Interviewer: The target is a cobalamin-binding protein from Chloroflexota.

Target sequence: MRIVSLLPSTTEIAFALGLGDQVVAVTHECDFPPAARARPVITASALEHRAASSEAIDAAVRGQVRDGLSIYTLDSVLLEQLQPDLILTQALCDVCAVSFSLVEQAVAATSVAPRILSLEPTTLDAIFGTILAVGNATGRRERALELVAELRARVERVQARVAQASSRPRVACLEWFDPPFGPGHWLPELVELAGGRAGLGQAGEPSRRISWGEVIAFAPEVIVLTPCGFDLERTAREAAAILPHRPGWTALPAVRNGRVYAVDANSYMSRPGPRIVDSLELLARLIHPELCAGWGPAAGARAVKLA

Starting minibinder: NEKKEQYFEYNFMRQMKQFIRELDRRGVHDPEEQQKKINEMFDYQDKMRVKFKEWLKEEEEKEKKENQ

A model of the two together, with the target as the first chain:
Amino acid sequence: MRIVSLLPSTTEIAFALGLGDQVVAVTHECDFPPAARARPVITASALEHRAASSEAIDAAVRGQVRDGLSIYTLDSVLLEQLQPDLILTQALCDVCAVSFSLVEQAVAATSVAPRILSLEPTTLDAIFGTILAVGNATGRRERALELVAELRARVERVQARVAQASSRPRVACLEWFDPPFGPGHWLPELVELAGGRAGLGQAGEPSRRISWGEVIAFAPEVIVLTPCGFDLERTAREAAAILPHRPGWTALPAVRNGRVYAVDANSYMSRPGPRIVDSLELLARLIHPELCAGWGPAAGARAVKLA
Amino acid sequence: NEKKEQYFEYNFMRQMKQFIRELDRRGVHDPEEQQKKINEMFDYQDKMRVKFKEWLKEEEEKEKKENQ
């Protein structure tokens, strides 16, 4: 079987199911496990701004409503050469519509007829469902069931530990800083499972733009800086340029008590694959450090003082 | 329509993050150069917001006529 994996998360799933040798191409965003970086890259990205004309901008807006705003393209010549049996991609969703349209377009330019498996989890349970879906499509159902059982057992251990906590701190996950964005998809759920009280977003929905007044009114006791796609150092730098200048920043409980954390959001908060439970364990450590000391990836987060 | 605006702003936020990551990946590390390119992307997105609001008005007027 020859697999083209078009998401960092589906690449992680395929390798976790023992399919690494069958992954014939990945995207330039695929970086885990390290062996994935040795696979051919079938995507490119554009940095150039689109045309400045009013008609070109109008066409882009109308296309975005239908297709989204991806900066990625697929190499259809390489796709023809690779002869895939299966393409792992994301479903048409509010965020990901362009990826499916892009795959359809690239396949139409070739003589290949791969099965296309579209995956769009927005909740923790749906993430486990995508692992099973890949397992079913690749003859790895037994391995997929074992992996999901292991992941569910780890979720239960987190829940049991944080159930002993005397409080559920208010936790604000900020996915962007100007304009501010709250948590979306699985993040509100993960915060609740980790023994915090989520806010500023709705589980299963995309991250939404929020006002700074909403942040002040929520009065977070823990702040988790989770800009999708950024590592710790970039997260801290971007946050430091914005958040200390917001009205009432220093008065927030999280800030007064040194409970502001930068996270490697690229690895842990924006990847709906098997490492999502590492993210849950990381959140439990940040929210309940005395109950969950040493849990989650050690390099996944650090406390920051932003002014 | 508020839900469509939230979706559009979310896509702008994701587009900006992808753009910044790609600048870093391609070695655009000079802070002034990087900020200039980021500002140009902001300006592009502002032009798209104007066109998006025009599109929303068109869709609202079409819906009103269909409901009469």

All structures and binding outcomes here are computed predictions, not measurements.

What do Met13Trp and Asp24Tyr do together in the binder's first helix?

Designer: Predicted affinity is about the same, so the start remains the running best. Trp13 keeps methionine's contacts with target Trp176 and Phe181 and adds a hydrogen bond to Glu175. Tyr24 trades a salt bridge with target Arg234 for a hydrogen bond to Asp231. The binder also shifts, and gains may offset losses.

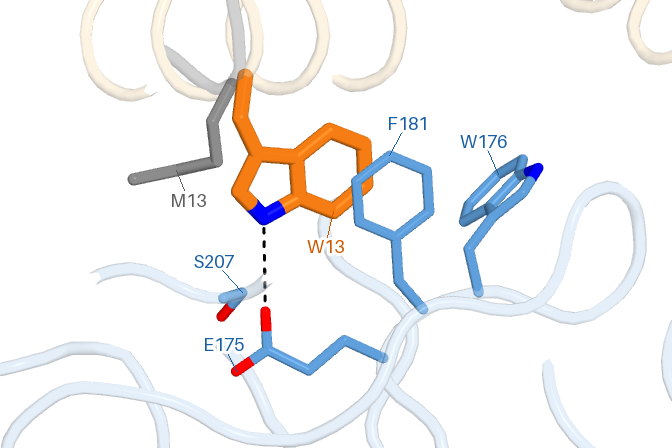
Met13Trp near target Glu175, Trp176 and Phe181, with the old binder overlaid on the new pose, the old side chain gray, the new orange and target residues blue. Throughout, dashed lines are the polar contacts of just the one model drawn; some don't hold up in repeat predictions, and the text doesn't count them.

Interviewer: And Arg26Asn, further along that helix?

Designer: It leaves predicted affinity essentially unchanged. Arginine rests against target Leu47, while the shorter asparagine finds no lasting partner, suggesting that contact is dispensable.

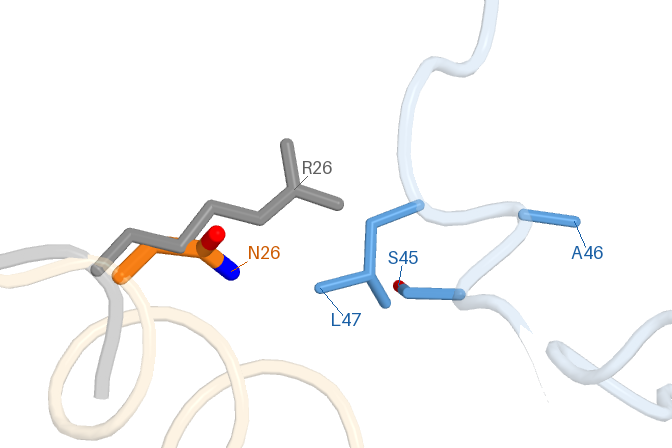
Arg26Asn beside target Ser45, Ala46 and Leu47.

Interviewer: What about Phe8Leu in the first helix with Glu40Asn in the second?

Designer: Predicted affinity holds level. Phe8 lies against target Val61 and Gln64, whereas leucine only grazes Leu69. Position 40 loses a marginal contact with target His49. Neither original side chain appears essential.

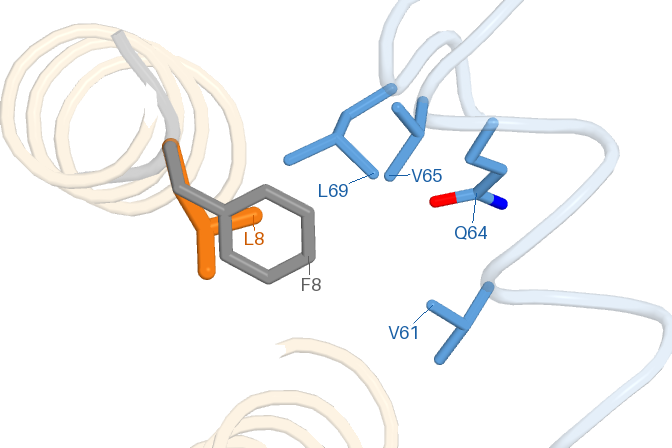
Phe8Leu with target Val61, Gln64 and Leu69.

Interviewer: How does Phe12Leu fare in the first helix?

Designer: Predicted affinity is higher, and this mutant becomes the running best. Phenylalanine presses against target Leu69, which the smaller leucine merely brushes. The contacts don't explain the gain.

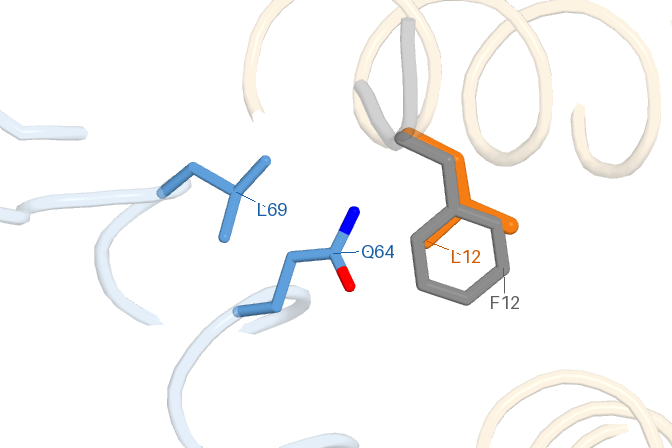
Phe12Leu near target Gln64 and Leu69.

Interviewer: With Leu12 carried forward, what does Met48Leu do in the second helix?

Designer: Predicted affinity hardly moves, so methionine stays. Both side chains touch target Val61, and leucine also reaches Ile57. Either seems to suit this hydrophobic patch.

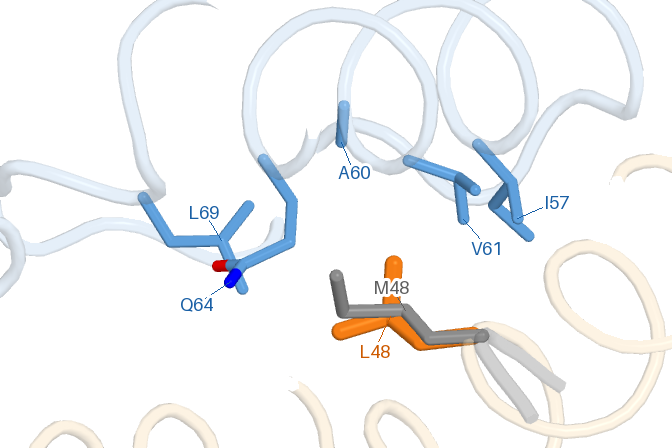
Met48Leu with target Ile57, Ala60 and Val61.

Interviewer: And Tyr10Ser with Gln18Glu, both in the first helix?

Designer: Predicted affinity is far lower. In the running best, Tyr10 lies against target His185, Pro206 and Ser207, and Gln18 against target Ile71. Removing a broad ring or placing charge beside a hydrophobic residue could each hurt, but the mutant cannot be placed reliably, so its contacts are unknown.

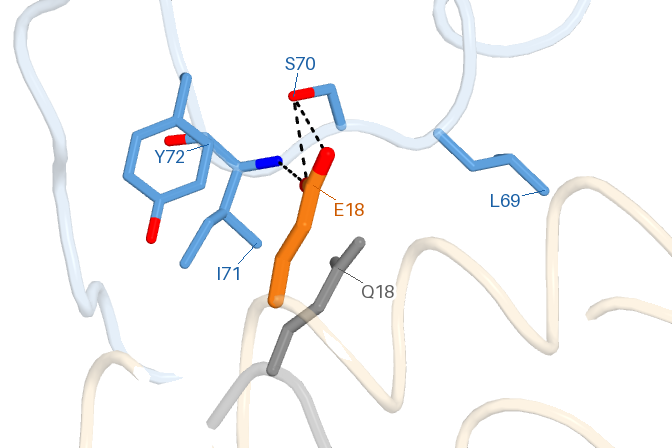
Gln18Glu with target Leu69, Ile71 and Tyr72.

Interviewer: What about Asn11Arg in the first helix and Gln34Met in the second?

Designer: The pair has lower predicted affinity. Position 11 leaves target Leu69 for Gln90, Leu92 and the Ala91 backbone. Position 34 exchanges a hydrogen bond to target Arg234 for contact with Glu238. The binder shifts and its Met13 loses target Trp176, which may contribute, though neither substitution is isolated.

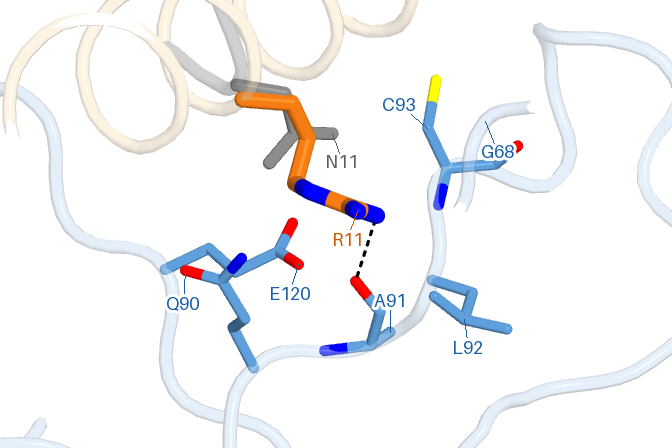
Asn11Arg near target Gln90, Ala91 and Leu92, with the old binder overlaid on the new pose.

Interviewer: How about Phe19Leu and Glu22Lys in the first helix?

Designer: Predicted affinity is lower, and the mutant's placement is uncertain. Both original residues touch target Leu47, and Glu22 hydrogen-bonds to target Ser45. The smaller hydrophobic side chain, the charge reversal or both may disturb the fit against that loop.

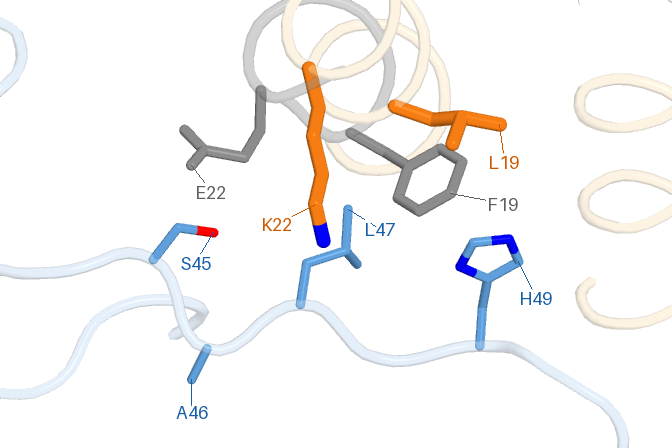
Phe19Leu and Glu22Lys with target Ser45, Leu47 and His49.

Interviewer: What does Phe52Leu do in the second helix?

Designer: There is no real change in predicted affinity. Leucine meets target Val61 as phenylalanine does, so the ring seems optional.

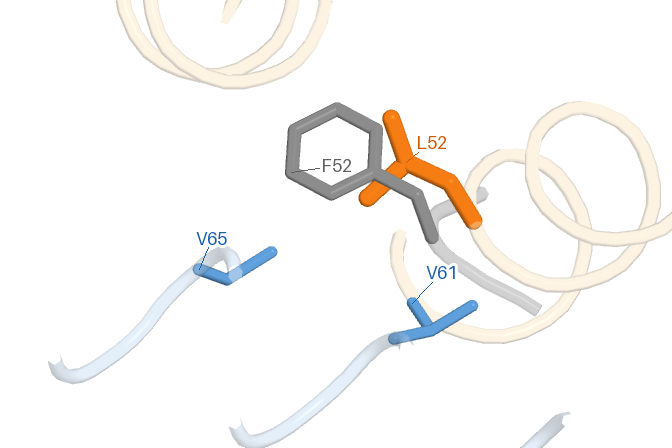
Phe52Leu beside target Val61 and Val65.

Interviewer: Back in the first helix, what about Arg26Lys?

Designer: Predicted affinity is similar. Lysine keeps the charge and the contact with target Leu47, but lacks the hydrogen bond arginine now makes to the target's Ser45 backbone.

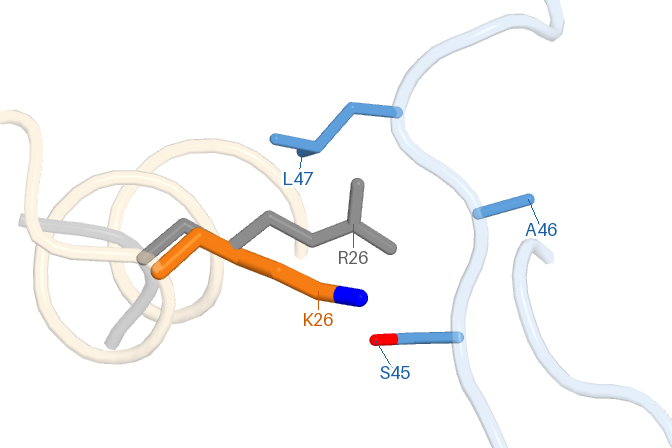
Arg26Lys beside target Ser45, Ala46 and Leu47.

Interviewer: And Arg26Gln?

Designer: Again, predicted affinity is about equal. Glutamine also touches target Leu47 without that hydrogen bond, and it is neutral, so positive charge appears unnecessary here.

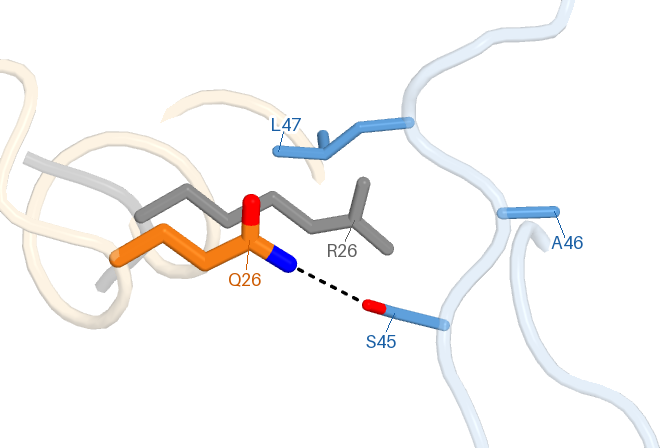
Arg26Gln beside target Ser45, Ala46 and Leu47.

Interviewer: What happens with Met13Ile in the first helix and Arg49Met in the second?

Designer: Predicted affinity comes out lower. Ile13 still touches target Trp176 and Phe181, while Met49 removes a positive charge near target Arg209 and makes no stable contact. That offers no clear explanation. Isoleucine's branching near the backbone might fit less well, but the effects cannot be separated.

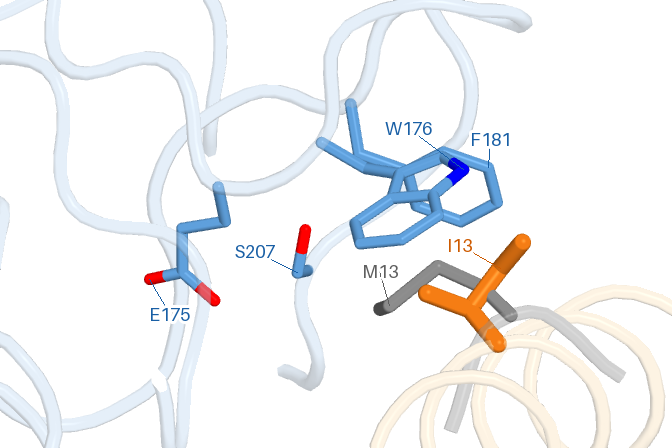
Met13Ile with target Trp176 and Phe181.

Interviewer: What about Lys17Gln, midway along the first helix?

Designer: Predicted affinity is far higher, making this the running best. Glutamine keeps lysine's hydrogen bond to the target's Glu175 backbone and its contacts with Trp176 and Phe230. It gives up target Pro227 and Cys228, and binder Arg14 picks up the latter. Burying a charge is costly, so a neutral amide plausibly suits these largely nonpolar surroundings better.

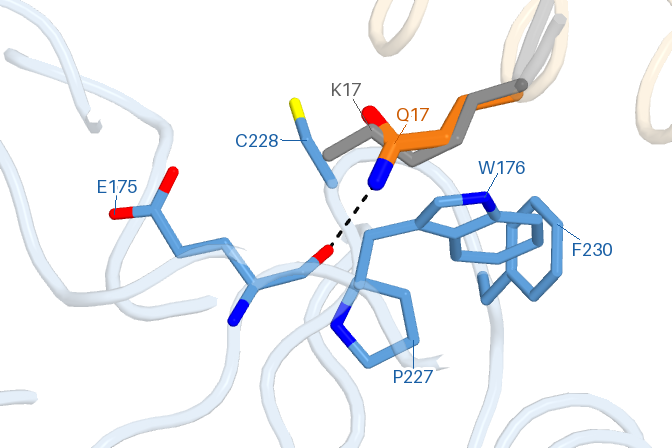
Lys17Gln among target Glu175, Trp176, Cys228 and Phe230.

Interviewer: On top of Leu12 and Gln17, what do Asn11Leu and Phe42Lys do?

Designer: They give higher predicted affinity, and both join the running best. In the first helix, Leu11 keeps asparagine's contacts with target Leu69 and Val95, now with a nonpolar side chain. In the second, Lys42 forms a salt bridge with target Asp178, which phenylalanine only skims. Either change, or both, could account for the gain.

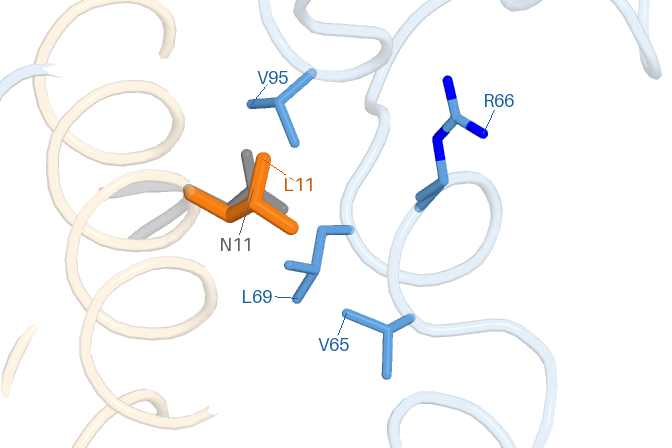
Asn11Leu near target Leu69 and Val95.

Interviewer: And Ile20Pro with Arg21Lys in the first helix?

Designer: This mutant's predicted affinity is far lower. Position 20 leaves target Trp176 and Phe230 for Arg234. Lys21 preserves arginine's salt bridge to target Glu29 and hydrogen bonds to Gly229 and Asn266, but loses its packing against Gly229 and Phe230. Lost packing and proline's tendency to disrupt helices are both plausible causes.

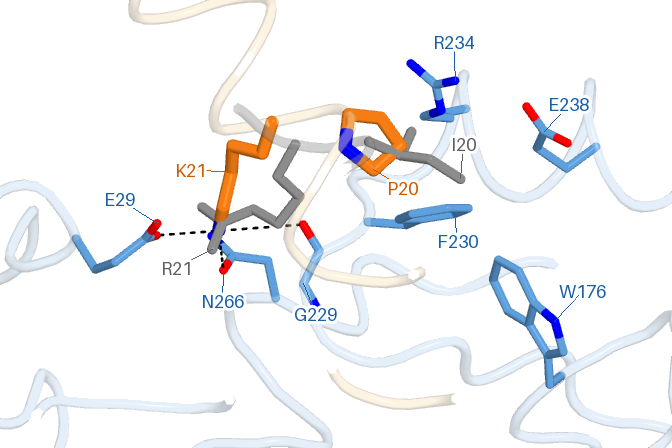
Ile20Pro and Arg21Lys with target Glu29, Trp176, Phe230 and Arg234.

Interviewer: How do Tyr7Trp and Met13Tyr fare in the same helix?

Designer: Predicted affinity is much lower. Position 7 loses target Pro206 and a hydrogen bond to the Leu92 backbone, meeting Gln64 and Val65 instead. Tyr13 retains target Trp176 and Phe181 and bonds to the Glu175 backbone, while binder Gln17 loses its own bond there. That rearrangement may be costly. Bulk at 13 alone is a doubtful explanation, since tryptophan is tolerated in an earlier pair.

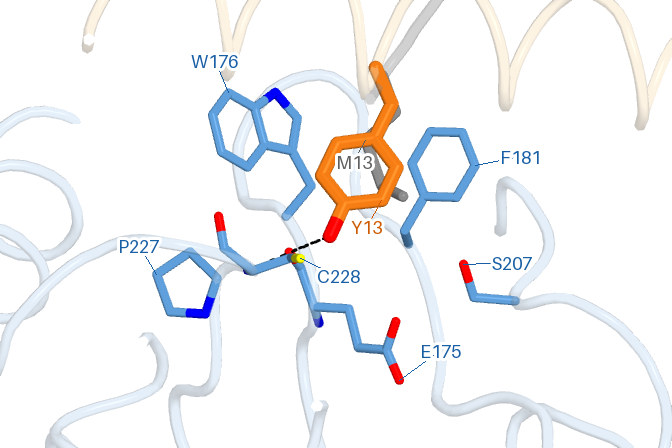
Met13Tyr with target Glu175, Trp176 and Phe181.

Interviewer: What about Gln18Ser in the first helix with Arg49Val in the second?

Designer: Predicted affinity stays about level, so neither is kept. Serine preserves the hydrogen bond to target Tyr72 and touches Ile71 instead of Cys96. Valine removes the like charge near target Arg209 but finds no steady partner.

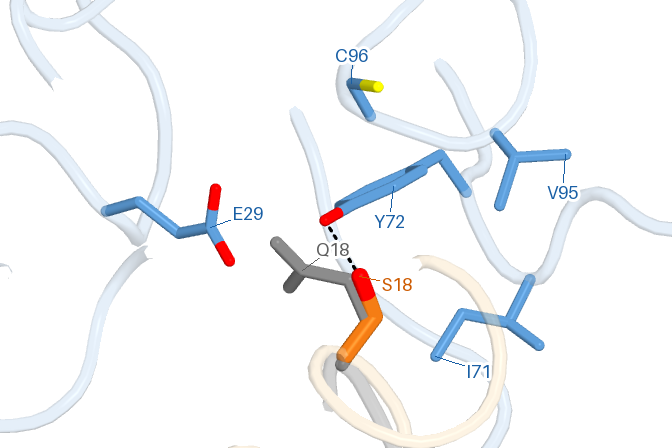
Gln18Ser near target Ile71, Tyr72 and Cys96.

Interviewer: Which design ranks best overall?

Designer: The one carrying Asn11Leu, Phe12Leu, Lys17Gln and Phe42Lys. Its predicted affinity is far higher than the start's, and its interface is modelled with confidence.

Final sequence: NEKKEQYFEYLLMRQMQQFIRELDRRGVHDPEEQQKKINEMKDYQDKMRVKFKEWLKEEEEKEKKENQ

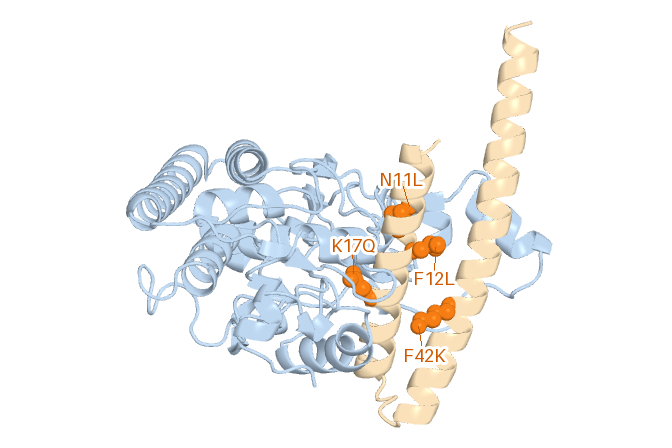
The final complex, with the target pale blue, the binder pale orange and side chains that differ from the start as orange spheres.

Interviewer: What does this target want from a binder?

Designer: The predictions favor a first helix that sets Met13, Gln17 and Ile20 against the target's aromatic patch of Trp176, Phe181 and Phe230. The clearest preferences are neutral, hydrogen-bonding glutamine over lysine at 17 and leucine over phenylalanine at 12. Nonpolar Leu11 and positive Lys42 are favored as a pair.

In the modelled complex, binder Arg21 and Arg25 pair with target Glu29, while hydrophobic residues at binder positions 48 and 52 cover target Val61, with leucine tolerated at either. Binder position 26 accepts several polar side chains.

The predictions also favor keeping the binder's aromatic Tyr7, Tyr10 and Phe19, along with Met13, Arg21 and Glu22, and avoiding arginine at 11, glutamate at 18 and proline at 20. Those cautions come from paired substitutions, so each is less certain on its own.